# Nanobody variants against an N-acetyltransferase domain-containing protein

Target, an N-acetyltransferase domain-containing protein: MKIEPSSVADIDCIFEFYDLAVAYQKTKFHKHWMGFDRKMVLNEITENRQWKIIIDDEVACVFAITFQDESIWKEKNADAAVYFHRIVTHPKFKGQHLVKRIVTWGLAFAKEKKLHYLRMDTWGDNIELIGYYQKCGFDFLGVITPEYKGLPKHYEGITLSLFQIKVEY

Starting nanobody, numbered sequentially along its chain: EVQLVESGGGLVQPGRSLTLSCAASGFTVSWVLTGWYRQAPGKQRELVAAIRGSITLYADSVKGRFTISRDNAKNSIYLQMNSLRPEDTALYYCAAFFKKGGYSEDYWGQGTQVTVSS

In silico complex, binder last:
């Protein structure tokens, strides 16, 4: 198993994974992930913020990182942290605890970068995912309703569950 | 215009099989995320199976019993349902999901009823 940065050659695979994640959202929410801009993902690749897990020469999981998230984390954005976004596991590799592997990798990554937290968010009405992330080592911080500036009104009221792990030095 | 027409539903005994078909027109099925959803009376609509490119996805409740497939020449998707159980009774919908300008346009068929009963 390897965790490495994605390249431009991976972009179609990343969007295939994102499309599959939307299939679950169609049964759980009136709204779902909006289409992500290819330019945004290309920028993430260029900045080494798009990552993949490879198992047996197959892409098993994709995820993105950032080092700021003021719109969701507000005053906590002042902390030195890495934020995980859009973690999507290929159906063939579900049940292999890949998020826990990302946490192990993320703790080492954060120590090297002198960061103090691993952070992520997910949709607040997915109770099974909340339990899953807690089993992966995250502290559940609660549920928020962020301000969705520039989004259509029908996105109002969407909630997010916030999670973090304090990096031990 | 985009249309999705389901067929193949019916009344079957537990343990039997059915194949659902979804004929698509107005688009090519291999271009987009497509799949099967179901809704039992009084319950929320749930994902059964989806296909995007070469990747298939199944709900846990049907994994190992149901198989989604796509025939590009017939512009159709299929759901092979084996070892049917009474709890599989539902109205089954074919769906396709398009991305346009940062938004999704969702298309649903009218549904085909599957009833599993003695």
């Amino acid at each position: 198993m390897k965790i490495e940065p994605s390249s431009v050659a991976d972009i179609d695979c990343i969007f295939e994974f994102y499309d599959l994640a939307v299939a679950y959202q169609k049964t759980k929410f009136h709204k779902h992930w909006m289409g992500f801009d290819r330019k945004m993902v290309l920028n993430e690749i260029t900045e080494n913020r798009q990552w993949k897990i490879i198992i047996d020469d197959e892409v098993a999981c994709v995820f993105a990182i950032t080092f700021q998230d003021e719109s969701i984390w507000k005053e906590k954005n002042a902390d030195a942290a890495v934020y995980f976004h859009r973690i999507v596991t290929h159906p063939k590799f579900k049940g292999q605890h890949l998020v826990k592997r990302i946490v192990t990798w993320g703790l080492a990554f954060a120590k090297e970068k002198k960061l103090h937290y691993l952070r992520m968010d997910t949709w607040g009405d997915n109770i099974e995912l909340i339990g899953y992330y807690q089993k992966c080592g995250f502290d559940f911080l609660g549920v928020i309703t962020p301000e969705y500036k520039g989004l259509p009104k029908h996105y109002e009221g969407i909630t997010l569950s916030l999670f973090q792990i304090k990096v031990e030095y | 215009e985009v249309q999705l027409v389901e067929s193949g539903g019916g009344l079957v005994q537990p343990g039997r099989s059915l194949t659902l078909s979804c004929a698509a027109s107005g688009f090519t099925v291999s271009w987009v995320l497509t799949g099967w959803y179901r809704q039992a009376p009084g319950k929320q609509r749930e994902l059964v199976a989806a296909i995007r490119g070469s990747i298939t996805l199944y709900a846990d409740s049907v994994k190992g019993r149901f198989t989604i497939s796509r025939d590009n020449a017939k512009n159709s998707i299929y759901l092979q349902m084996n070892s049917l159980r009474p709890e599989d009774t539902a109205l089954y919908y074919c769906a396709a999901f398009f991305k346009k300008g940062g938004y999704s346009e969702d298309y649903w068929g009218q549904g085909t009823q599957v009833t599993v009963s003695s």

Every structure and every effect on binding described here came from computation, not from an experiment.

## 1. Ser104Tyr

The mutation Ser104Tyr, in the binder's CDR3, increased predicted affinity. Serine had formed a hydrogen bond with target Lys26. Tyrosine bonded to target Asp19 instead and rested against both that residue and Val22, while the backbone of binder Leu47 gained a hydrogen bond to target Thr27. The larger side chain probably helped by covering helix surface while still offering a hydroxyl group. This mutant became the running best.

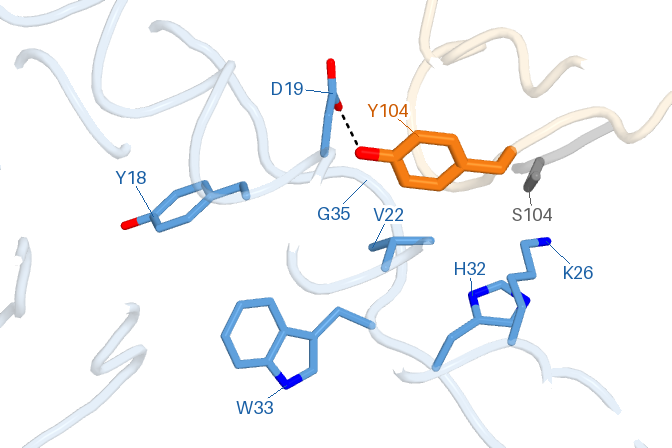
Ser104Tyr, with the old side chain in gray, the new one in orange, and target residues including Asp19, Val22 and Lys26 in blue. Dashes in these pictures mark polar contacts in a single prediction; the discussion ignores those that don't recur across predictions.

## 2. Leu57Phe

Leu57Phe, in CDR2, decreased predicted affinity sharply. Leucine had lain against target Pro91, but the mutant could not be placed reliably on the target, so its contacts were unknown. Both side chains are hydrophobic, which suggested a problem of size or shape with the rigid ring. Leu57 was kept.

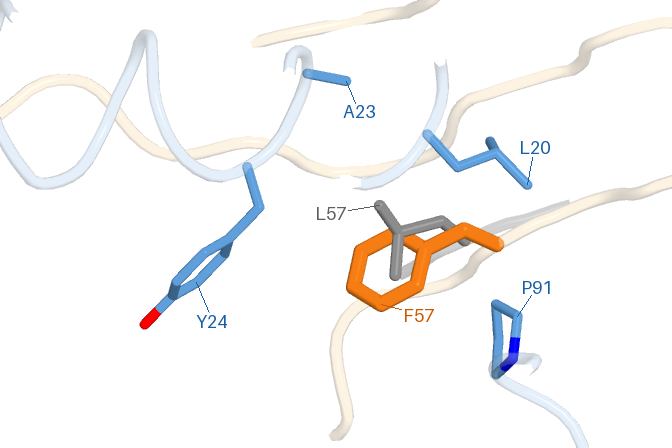
Leu57Phe beside target Leu20, Ala23, Tyr24 and Pro91.

## 3. Gly102Phe

With Gly102Phe in CDR3, predicted affinity stayed about the same. Glycine and phenylalanine made the same backbone-to-backbone hydrogen bond with target Gly35, an interaction that needs no particular side chain, and the ring found no partner of its own. Elsewhere, binder Lys99 gained contact with target Phe36, and binder Leu47 lost its bond to target Thr27. The running best was unchanged.

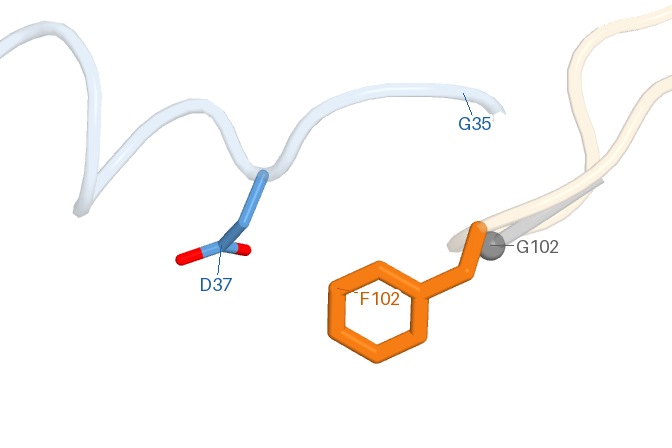
Gly102Phe with target Gly35 and Asp37.

## 4. Leu33Lys

A large decrease in predicted affinity followed Leu33Lys in CDR1. Leucine had sat against target Asp19 and Ala23, whereas the mutant had no dependable binding geometry. A nearby aspartate might seem to invite a lysine, but burying a charge means stripping away its water, and that cost may have outweighed any attraction. The mutation was dropped.

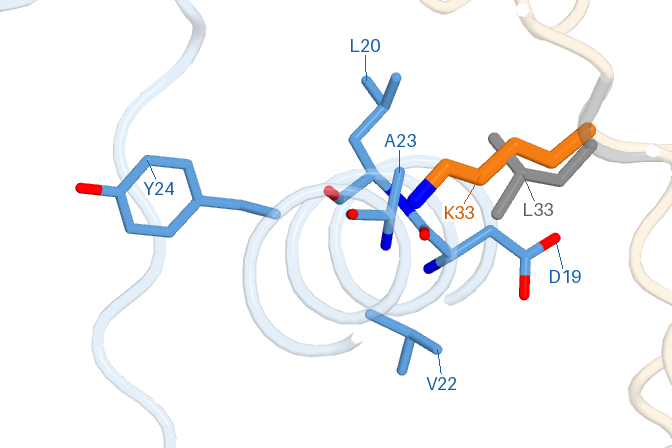
Leu33Lys laid onto the earlier design's pose, with target residues including Asp19, Leu20 and Ala23.

## 5. Phe97Asp

Predicted affinity decreased greatly with Phe97Asp in CDR3. The phenyl ring had leaned on target Lys26, and without it the modelled complex was too uncertain to interpret. Lysine carries a long hydrocarbon stem beneath its charged tip, and a ring probably suited that stem better than a short carboxylate did. The running best kept Phe97.

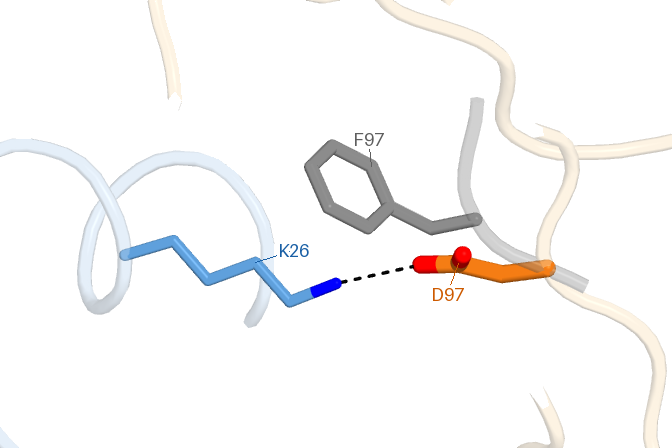
Phe97Asp next to target Lys26.

## 6. Tyr103Asp

The CDR3 mutation Tyr103Asp decreased predicted affinity. Tyrosine had touched target Met34, while aspartate made no lasting contact with the target. Binder Arg52 gained a salt bridge to target Glu16, but the backbone bond from binder Leu47 to target Thr27 disappeared. Aromatic rings pair well with methionine, so losing that pairing plausibly contributed to the decrease. Tyr103 stayed.

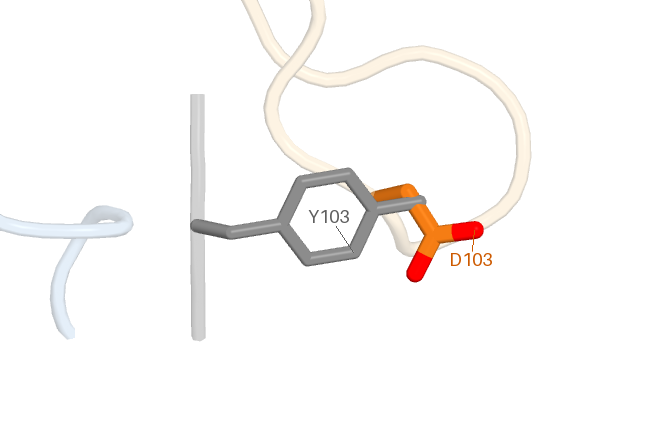
Tyr103Asp, with the old binder laid onto the new pose and no target residue near enough to draw.

## 7. Gly53Ser

Gly53Ser, in CDR2, left predicted affinity essentially unchanged. Glycine had only grazed target Glu16, and serine made fuller contact with it, though without a hydrogen bond. A little more contact with a flexible, charged side chain was apparently worth little. The mutation was not carried forward.

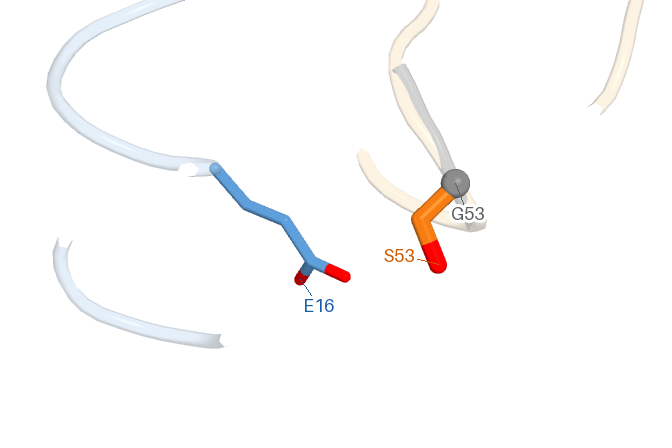
Gly53Ser alongside target Glu16.

## 8. Tyr104Thr

Predicted affinity decreased when CDR3 received Tyr104Thr. Tyrosine's hydrogen bond to target Asp19 and its contact with Asp19 and Val22 gave way to a hydrogen bond with target Lys26, like the one serine had made. Binder Lys99 also lost touch with target Gly35. A hydroxyl alone thus seemed insufficient without the reach and surface of the ring. The running best retained Tyr104.

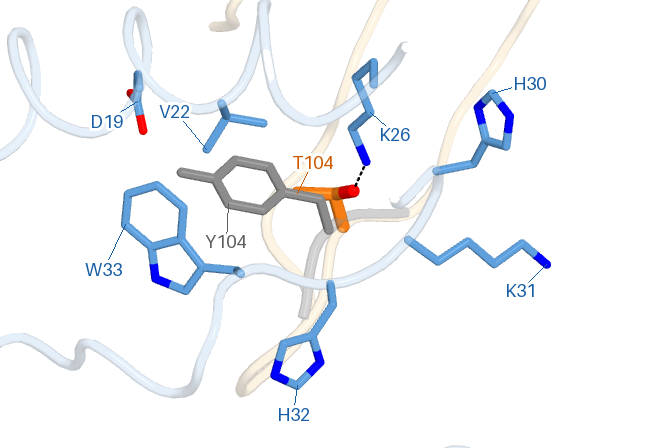
Tyr104Thr among target residues including Asp19, Val22 and Lys26.

## 9. Phe98Ile

Phe98Ile, in CDR3, caused a steep decrease in predicted affinity. Phenylalanine had made no persistent contact with the target, and the mutant yielded no trustworthy model of the complex, so the contacts did not explain the result. One possibility was that the ring supported the loop's shape from within the nanobody. Phe98 was retained.

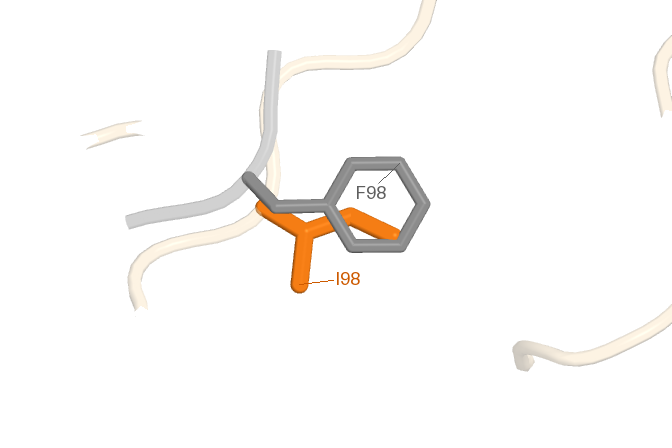
Phe98Ile, with no target residue close enough to be shown.

## 10. Asp106Tyr

The mutant carrying Asp106Tyr in CDR3 showed a large decrease in predicted affinity. Aspartate had formed a salt bridge with target Lys26, and with tyrosine the binder's placement became uncertain. Removing the lysine's charge partner was a likely cause, although the added bulk could also have mattered. The running best kept Asp106.

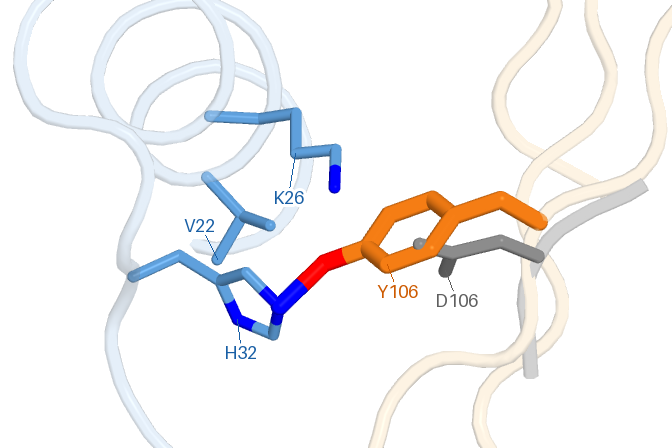
Asp106Tyr near target Val22, Lys26 and His32.

## 11. Lys99Arg

Lys99Arg, in CDR3, increased predicted affinity greatly. In the running best, lysine had touched target Gly35 and donated a hydrogen bond to the backbone of Phe36. Arginine kept the Gly35 contact and traded that bond for contact with target Phe15 and a salt bridge to Asp19. In addition, binder Leu33 reached target Leu20, and binder Arg52 formed a salt bridge with target Glu16.

Because the charge was unchanged, the benefit probably came from shape: arginine's flat guanidinium group can engage a carboxylate while presenting a broad face to its neighbours. This mutant, with both Tyr104 and Arg99, became the running best.

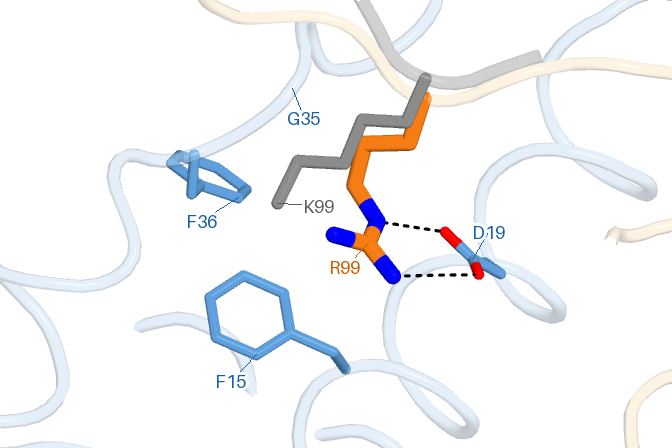
Lys99Arg with target Phe15, Asp19, Gly35 and Phe36.

## 12. Ile55Arg

A decrease in predicted affinity came with Ile55Arg in CDR2. Isoleucine had nestled among target Phe17, Leu20, His90 and Pro91. Arginine lost Pro91, kept the others and added a salt bridge to target Glu16. The new ion pair apparently did not repay placing a charged, flexible side chain on a largely nonpolar patch. Ile55 remained.

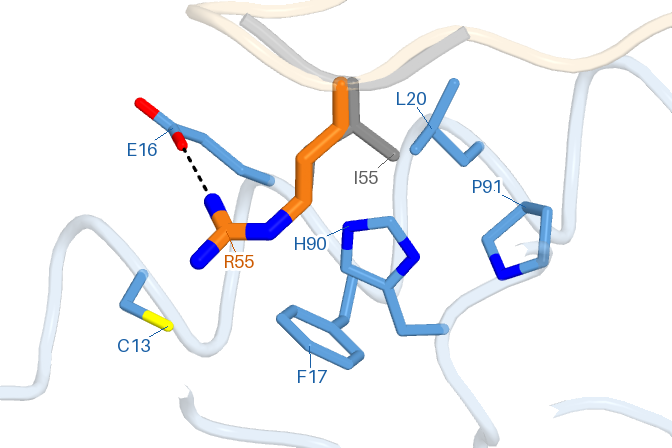
Ile55Arg among target residues including Glu16, Phe17, Leu20, His90 and Pro91.

## 13. Tyr104Asp

Tyr104Asp, in CDR3, decreased predicted affinity. In the running best, tyrosine had hydrogen-bonded to target Asp19 and covered Val22, Met34 and Gly35. Aspartate replaced all this with a salt bridge to target Lys26. Binder Arg99 shifted from target Phe15 to Val22, and binder Leu47 lost its bond to target Thr27. Like serine and threonine, this short side chain paired with Lys26 and seemed unable to match the ring's coverage. Tyr104 was kept.

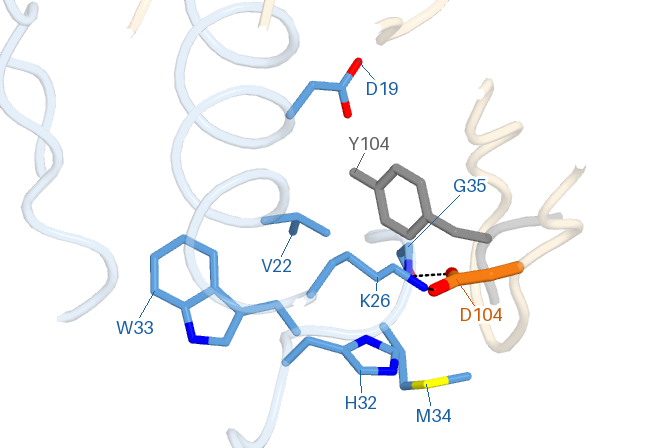
Tyr104Asp with target residues including Asp19, Val22, Lys26, Met34 and Gly35.

## 14. Phe97Asp

Made again, this time alongside Arg99, the CDR3 mutation Phe97Asp decreased predicted affinity sharply. Here the contacts could be read: aspartate formed a salt bridge with target Lys26, on which the ring had rested.

The surrounding interface also rearranged. Binder Tyr37 lost its hydrogen bond to the backbone of target Ala23, and binder Leu33 parted from target Leu20. Binder Leu47 shifted its contact from target Tyr24 to Thr27, while binder Leu57 picked up Tyr24. These changes suggested that the ring helped seat the nanobody on the helix in a way the salt bridge could not. The running best stood.

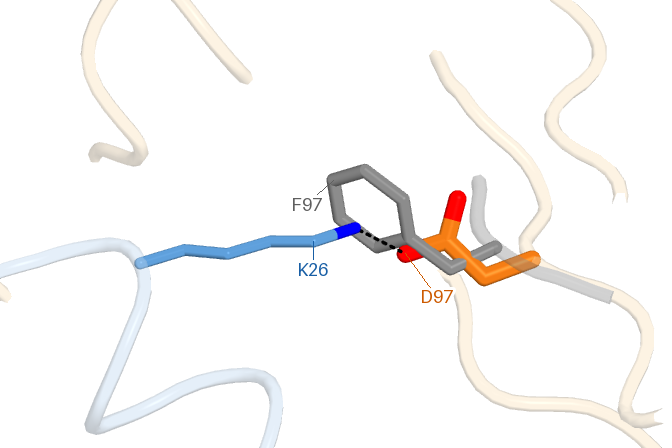
Phe97Asp shown with target Lys26.

## 15. Ile55Thr

With Ile55Thr in CDR2, predicted affinity decreased. Threonine still touched target Leu20, His90 and Pro91 but no longer reached Phe17. Target Tyr24 gained contact with binder Leu57 and a hydrogen bond with the backbone of binder Tyr58, whereas binder Leu33 lost target Leu20 and binder Leu47 lost its bond to target Thr27. Threonine is branched like isoleucine but smaller and more polar, so it probably filled the nonpolar patch less well. The mutation was set aside.

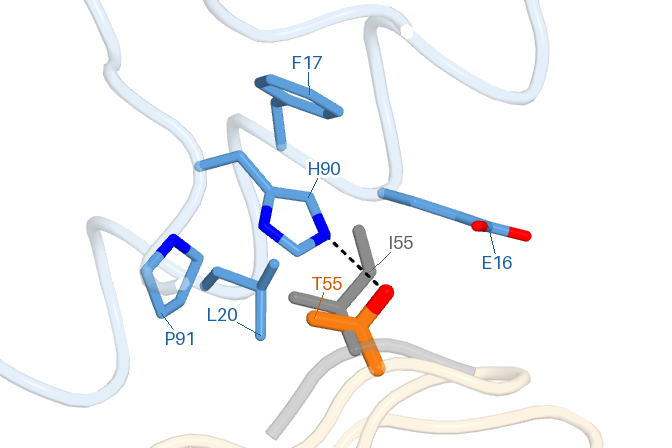
Ile55Thr beside target Glu16, Phe17, Leu20, His90 and Pro91.

## 16. Leu33Val

Predicted affinity increased with Leu33Val in CDR1. Leucine had contacted target Asp19, Leu20 and Ala23. Valine kept Asp19 and Leu20 but released Ala23, which binder Phe97 then touched. The shorter side chain may have made room for that ring while keeping position 33 nonpolar, as lysine had not. This mutant became the running best.

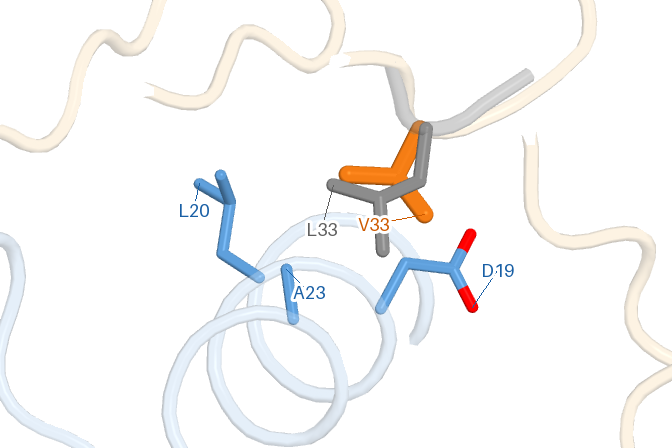
Leu33Val with target Asp19, Leu20 and Ala23.

## 17. Phe97Glu

Phe97Glu, in CDR3, brought a large decrease in predicted affinity. The ring had lain against target Ala23 and Lys26. Glutamate formed a salt bridge with Lys26 and touched target Val22, but it also brought its negative charge close to target Asp19.

Binder Tyr37 lost its bond to target Ala23, and binder Leu47 lost both its contact with target Tyr24 and its backbone bond to Thr27, against which it now merely rested. A new hydrogen bond from binder Gln44 to target His30 and added contact between binder Arg99 and target Asp19 did not compensate. Since both acidic replacements fared badly, loss of the ring was the likely shared cause, perhaps compounded here by repulsion. Phe97 stayed.

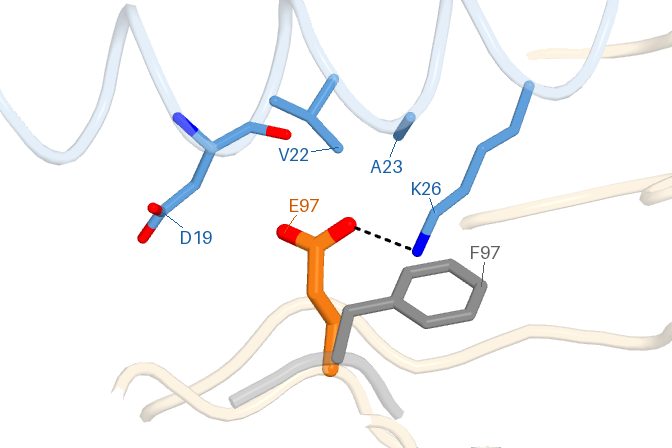
Phe97Glu near target Asp19, Val22, Ala23 and Lys26.

## The best design

The best design overall was mutant 16, which combined Ser104Tyr, Lys99Arg and Leu33Val. Its predicted affinity was far higher than that of the starting nanobody, and its interface was modelled with confidence.

Final sequence: EVQLVESGGGLVQPGRSLTLSCAASGFTVSWVVTGWYRQAPGKQRELVAAIRGSITLYADSVKGRFTISRDNAKNSIYLQMNSLRPEDTALYYCAAFFRKGGYYEDYWGQGTQVTVSS

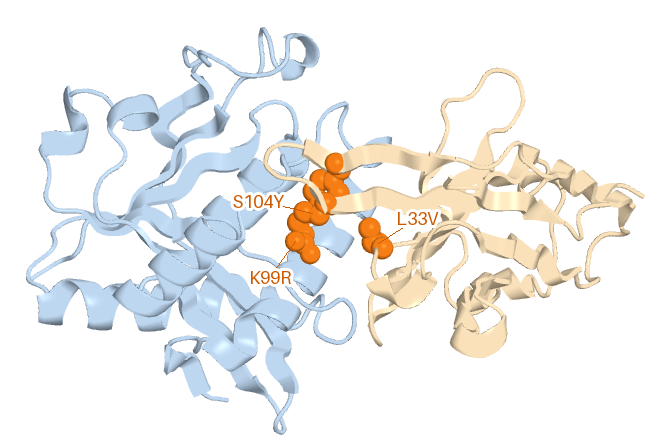
The whole final complex, with the target in pale blue, the binder in pale orange, and the changed side chains Val33, Arg99 and Tyr104 as orange spheres.

## What this target wants from a binder

The predictions favored a binder that covered the target's helical surface from Phe15 to Thr27 and matched its charges. On the acidic side, binder Arg52 paired with target Glu16 and Asp19, and binder position 99 served Asp19 better as arginine than as lysine. Farther along, binder Asp106 paired with target Lys26.

Around these charges, the models preferred nonpolar side chains of the appropriate size. On the binder, that meant valine at 33, leucine at 57, and isoleucine at 55 for the patch formed by target Phe17, Leu20, His90 and Pro91. Rings were favored at binder position 97, over target Ala23 and Lys26, and at 104, where tyrosine bonded to target Asp19 and spanned Val22, Met34 and Gly35. Binder Tyr37, Leu47 and Gly102 added hydrogen bonds involving backbone atoms. Binder Phe98 and Tyr103 also appeared worth keeping, although neither was among the final contacts.

The predictions argued against putting a charge at binder position 33, 55 or 97, a short polar side chain at 55, 103 or 104, or a bulky ring at 57 or 106. In particular, a new salt bridge at 55, 97 or 104 never made up, in predicted affinity, for the hydrophobic or aromatic side chain it replaced.